Editing a minibinder against a bacterial exonuclease

The surface this binder covered, on an exonuclease from Bacteria candidate phyla, was mostly helical, with aromatic and other nonpolar side chains set among lysines and arginines. The binder was a 69-residue miniprotein with three helices.

Target sequence: MSLFLDIETDFHQNITVLGFYSESTGFQQIVGRDITKARISRLLPKPIIKDPGEAAGPNLRGLYTFNGHCFDLPVIRKRLGLDLREKYDSIDLRYLCKKQGLAGGQKAIEKMLGIGRDLPDMDGRDALYLWHNYIEYGSIGSLNTLLAYNQEDVMNMVRIKEIVEKMSNAIKPYQVYVV

Starting binder: MVDLDRYDPEERKIVEALLREMAEEYKLVPPGSPMEDVLEEFKDFDPDDQKSLSNYVQVKREEEARRRQ

Backbone model:
């Protein structure tokens, strides 16, 4: 019952793409001027979940970002007036990975975990220029590449979360012993 | 590595508060650890991390400026 979210911005910190994934909604993406508080609030899965047998209080849906506590979520709060970190059980995968000894940015961690990318040479700077090319020159190819990059970031976080949480819960009885 | 020299004293307080929150929440350091131990946990910061941190500082400074008006 998890929500994964990633944003792209332009050179002025305006949100250009907001992508998210959950089991109930699938992957969804909102672009440019369509990114509003009202639309995001309507499209995101509800923050409150109840588990069977819960003794007290609602469980909050996990909101997973990569570096989102210092970037994505503050930008969303500033630009949309929407404080997602207060609405969801917010988890920053960068630091969950760091607890497991995995250092570096999302691409570095993906490489360490054996997660592949279709766009391995792209970075956040390239994403800025893709949006600029779309806005300035009408390049639909640049927009489509930016959307694919954002989707890849979101969907790869699902894999990272699965692997890292298994590492946190690992029990060593299946360790191979030399006899 | 976190480059604290780019920040004024008020901005450094914002940075240190964020980094302590993250290190303690994810149990990278014991609660109440000295700031030097907290900073050691973030020595792997790269330029993208540094940019994100500066963005966070800007957001927090803008929020404080609004409260004073």

Nothing was measured in a lab: every structure and outcome here was computed. Each variant was made from the incumbent, the best design up to that point.

1. L28Q with E62A left the binder's predicted hold far looser than the starting design's. Loop residue Leu28 had rested against the target's Lys98 and Lys99, while Glu62 in helix 3 formed a salt bridge with target Lys78. The variant could not be placed reliably, so either loss may have mattered.

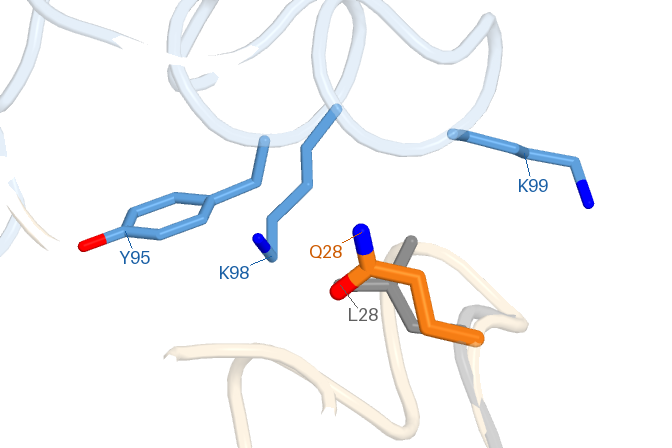
L28Q laid onto the earlier pose near target Tyr95, Lys98 and Lys99, with the old side chain gray, the new one orange and target residues blue. These views use one predicted model apiece and draw its polar contacts as dashes; the discussion ignores those that don't recur across predictions.

2. Introducing F45Y brought a decline in predicted binding. The binder's loop residue Phe45 had only grazed target Arg94 and Tyr95. With no trustworthy pose for the variant, the cost of the added hydroxyl went unexplained.

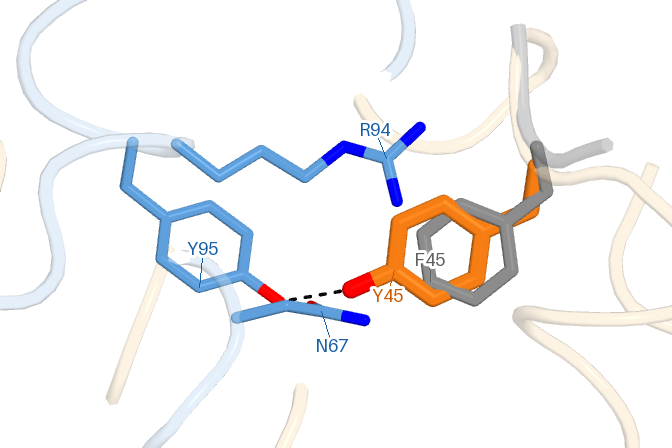
F45Y beside target Asn67, Arg94 and Tyr95.

3. The variant with F45Y, S52E and V59I was a stronger predicted binder and became the incumbent. Its Tyr45 lay against target Arg94 and hydrogen-bonded to Tyr95. In helix 3, Glu52 bonded to target Asn67 and met Phe71, both barely reached by serine, while Ile59 added target Val75 to valine's contacts with Pro74 and Lys78. Since F45Y alone had hurt, its effect may depend on its companions, and no single edit could be credited.

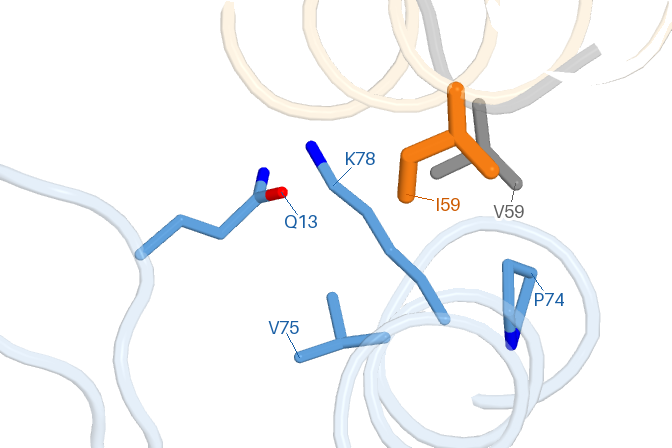
V59I among target Gln13, Pro74, Val75 and Lys78.

4. L18F tightened the modelled hold and was carried forward. In helix 1, leucine had touched target Cys70, and phenylalanine reached His69 as well. The broader ring probably covered this patch better, although binder Leu53 lost its own contact with target Cys70.

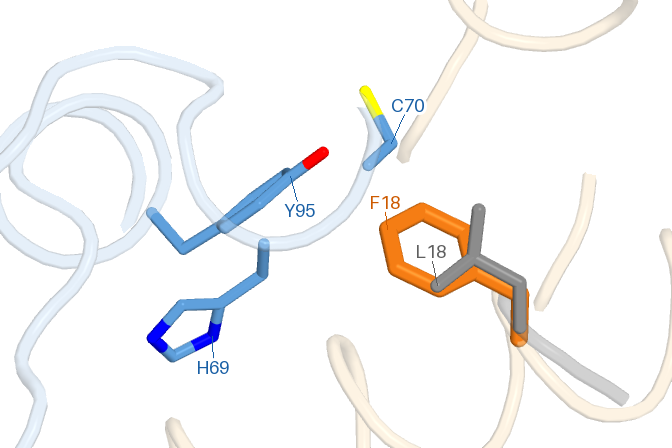
L18F beside target His69, Cys70 and Tyr95.

5. Introducing L28E, K51N and I59L produced a steep drop in predicted binding. The binder's Glu28 paired with target Lys98, Leu59 kept isoleucine's partners, and Asn51 gave up only a faint touch on target Leu128. Binder Glu41 also paired with Lys98, but binder Asp44 lost its salt bridges to target Arg94 and Lys98. The added acid may have disrupted a better arrangement of charges.

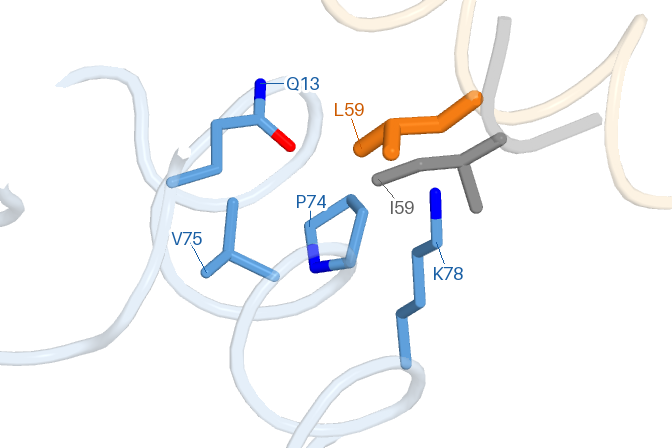
I59L among target Gln13, Pro74, Val75 and Lys78.

6. The L28I variant was predicted to bind about as well as the incumbent, which stayed. Isoleucine leaned on target Lys98 and Lys99 as leucine had, suggesting that either shape suited the lysines' hydrocarbon stems.

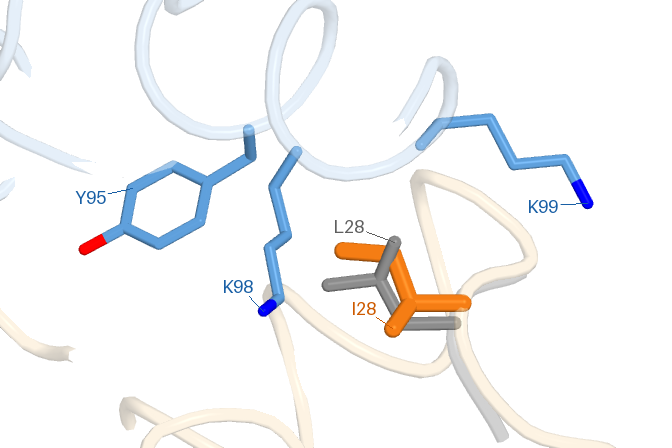
L28I beside target Tyr95, Lys98 and Lys99.

7. Y26D, D44E and E62K left the computed grip far looser, with no dependable pose. Binder Tyr26 had bonded to the backbone of target Asp92 and covered Tyr95 and Leu96. Binder Asp44 had bridged target Arg94 and Lys98, and binder Glu62 had paired with target Lys78. Removing a ring, lengthening an acid and reversing a charge were all plausible costs.

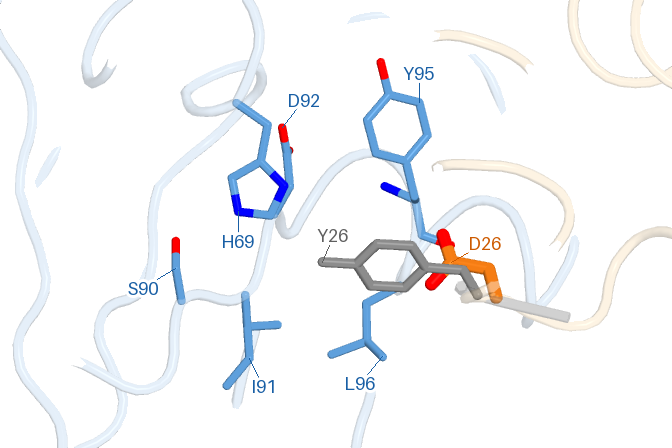
Y26D laid onto the earlier pose near target Asp92, Tyr95 and Leu96.

8. With L28V, E41W and K60H came a large decline in predicted binding. The shorter Val28 lost target Lys98, Trp41 in helix 2 spread over target Tyr95, Lys98 and Lys99, and binder position 60 still had no steady partner. Binder Asp44 lost target Arg94 and Ala103, which may have outweighed the tryptophan's new packing.

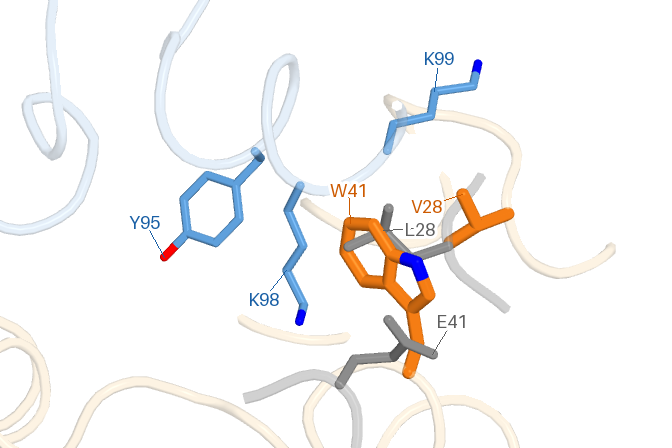
E41W and L28V beside target Tyr95, Lys98 and Lys99.

9. The variant with F18L, M22F and Y45F was a far weaker predicted binder. It undid two adopted edits and put a rigid ring where the binder's flexible Met22 had fitted against target His69 and Tyr95. Crowding was possible, but the pose was too uncertain to tell.

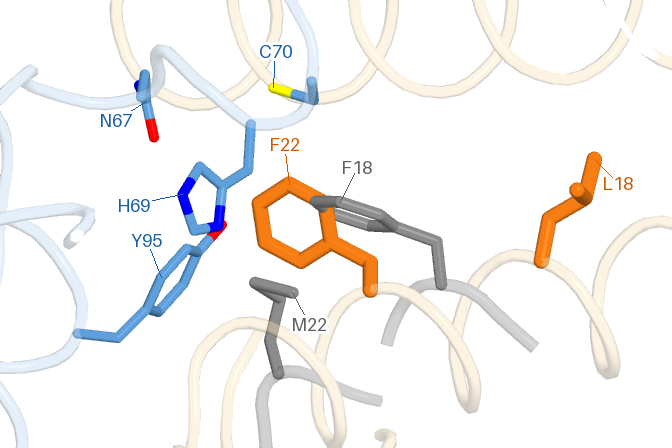
M22F and F18L laid onto the earlier pose near target His69, Cys70 and Tyr95.

10. E21W and I59V loosened the predicted hold. In helix 1, Trp21 traded a salt bridge with target Arg85 for packing against that residue and His69. Binder Val59 lost target Val75 and only skimmed Pro74 and Lys78. Either the missing charge or the thinner packing could have been responsible.

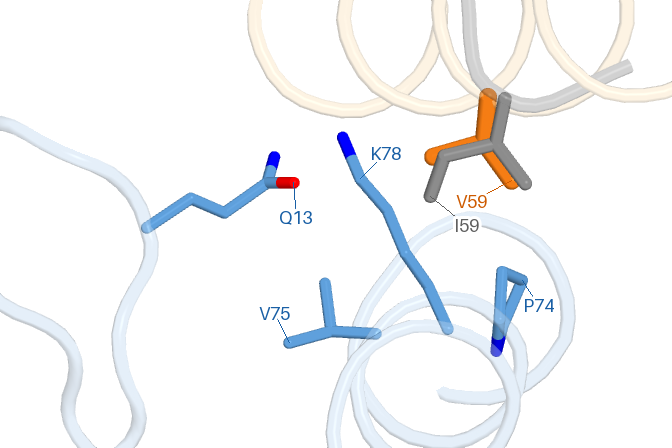
I59V among target Gln13, Pro74, Val75 and Lys78.

11. Introducing E63V lowered predicted binding. Glu63 in helix 3 had formed a salt bridge with target Arg77, whereas valine found no lasting contact. As a lone edit, it suggested that this charge pair was useful.

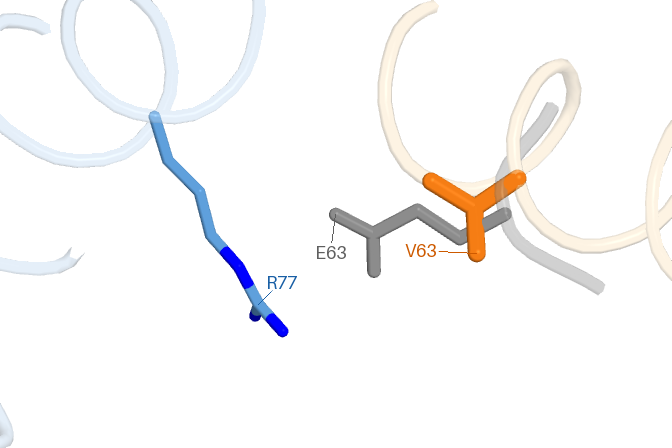
E63V beside target Arg77.

12. The E62H variant was computed to be a much weaker binder. Histidine gave up the salt bridge to target Lys78 and merely brushed His12. The binder shifted, and distant contacts went too, including its Asp44 bridge to target Arg94. Glu62 therefore seemed to help position the whole binder.

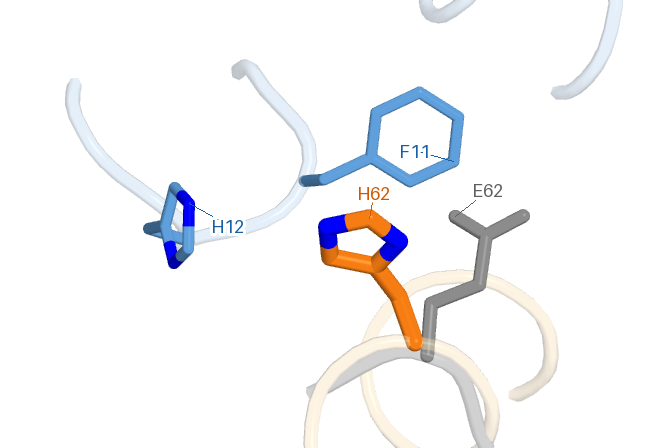
E62H near target Phe11 and His12, with the old binder laid onto the new pose.

13. L28Q, D44S and N55S greatly slackened the modelled hold. Binder Gln28 hardly reached target Lys98 and Lys99, and binder Ser55 kept a hydrogen bond to target Gln13 but lost Phe71. In the binder's loop, Ser44 lost aspartate's salt bridges and its bond to the backbone of target Gly104. Each edit thinned the interface, so the cost may have been shared.

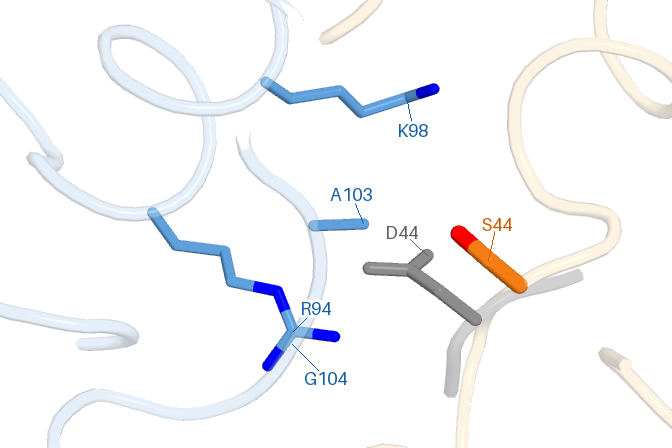
D44S among target Arg94, Lys98, Ala103 and Gly104.

14. Introducing L28F, F42V and I59L cut predicted binding sharply. Binder Phe28 kept only target Lys98, and Val42 in helix 2 lost phenylalanine's contact with target Tyr95. The pose moved, leaving Leu59 just grazing target Phe11, and binder Asp44 again parted from target Arg94. The shift could not be traced to one edit.

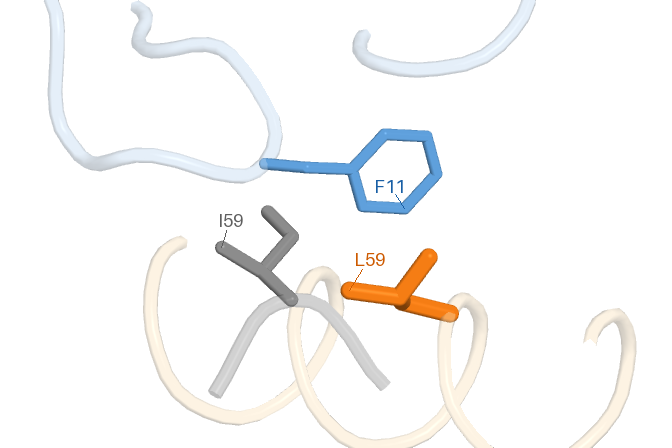
I59L near target Phe11, with the old binder laid onto the new pose.

15. The variant with F18Y, K51Q and Y56W was a weaker predicted binder. Its Tyr18 added hydrogen bonds to target Tyr95 and the Cys70 backbone, its Trp56 kept target Cys70 and Pro74, and its Gln51 lost only a marginal contact. The contacts did not explain the decline, though burying a hydroxyl can cost more than its bonds repay.

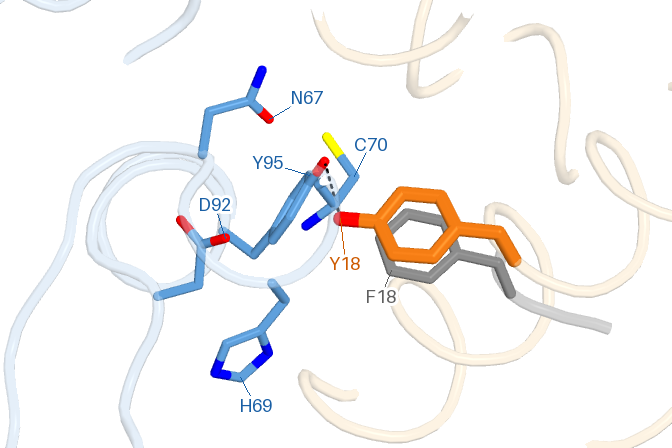
F18Y beside target His69, Cys70 and Tyr95.

16. N55Y and K60E left the predicted hold tighter, and both were kept. In helix 3, Asn55 had bonded to target Gln13 and touched Phe71. Tyrosine instead lay against target Gln13 and Val75 and hydrogen-bonded to Lys78 and Arg79. Binder Glu60 replaced an unpartnered lysine and formed a salt bridge with target Arg77. Both appeared to suit this basic patch, although binder Asp49 lost its bond to target Asn67.

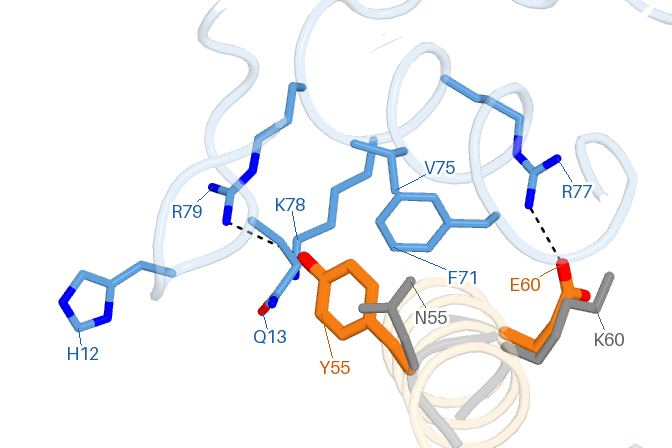
N55Y and K60E among target Gln13, Val75, Arg77, Lys78 and Arg79.

17. Introducing E25K gave no clear shift in predicted binding, so the incumbent stood. Glu25 in helix 1 had been only loosely in touch with target Arg85. Lysine put a like charge near that arginine but bonded to the backbone of target Ser90, and the effects may have cancelled.

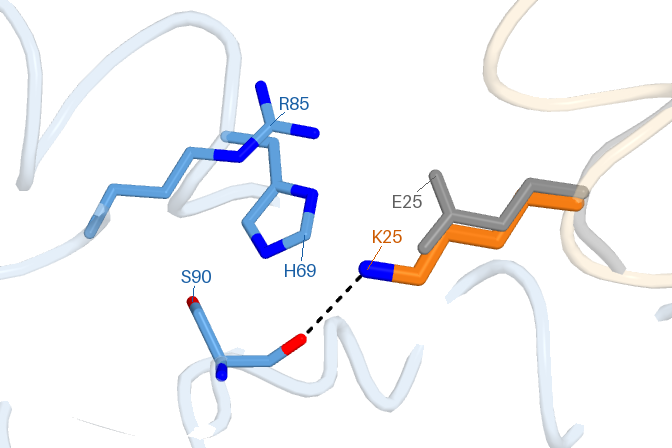
E25K beside target His69, Arg85 and Ser90.

The best design was variant 16, carrying L18F, F45Y, S52E, N55Y, V59I and K60E. It was predicted to bind far better than the start, with a confidently modelled interface.

Final binder: MVDLDRYDPEERKIVEAFLREMAEEYKLVPPGSPMEDVLEEFKDYDPDDQKELSYYVQIEREEEARRRQ

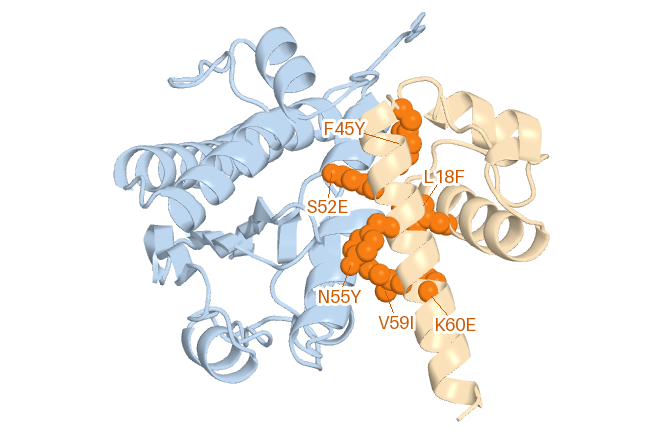
The final complex, with the target pale blue, the binder pale orange and side chains that differ from the start as orange spheres.

The predictions favored binder acids facing the target's basic residues: Glu62 at Lys78, Glu63 at Arg77 and, on evidence from combined edits, Glu60 at Arg77 and Asp44 at Arg94 and Lys98. The Asp44 bridge to Arg94 vanished in several of the poorest variants.

They also favored close packing, with binder Phe18 on target His69 and Cys70, and leucine or isoleucine at position 28. The binder's Tyr45, Glu52, Tyr55 and Ile59 were supported only in combinations, while its Glu21, Met22, Tyr26 and Phe42 were replaced only in combinations that fared worse. What the predictions argued against was removing well-paired acids, or adding bulk and new contacts at the expense of existing salt bridges.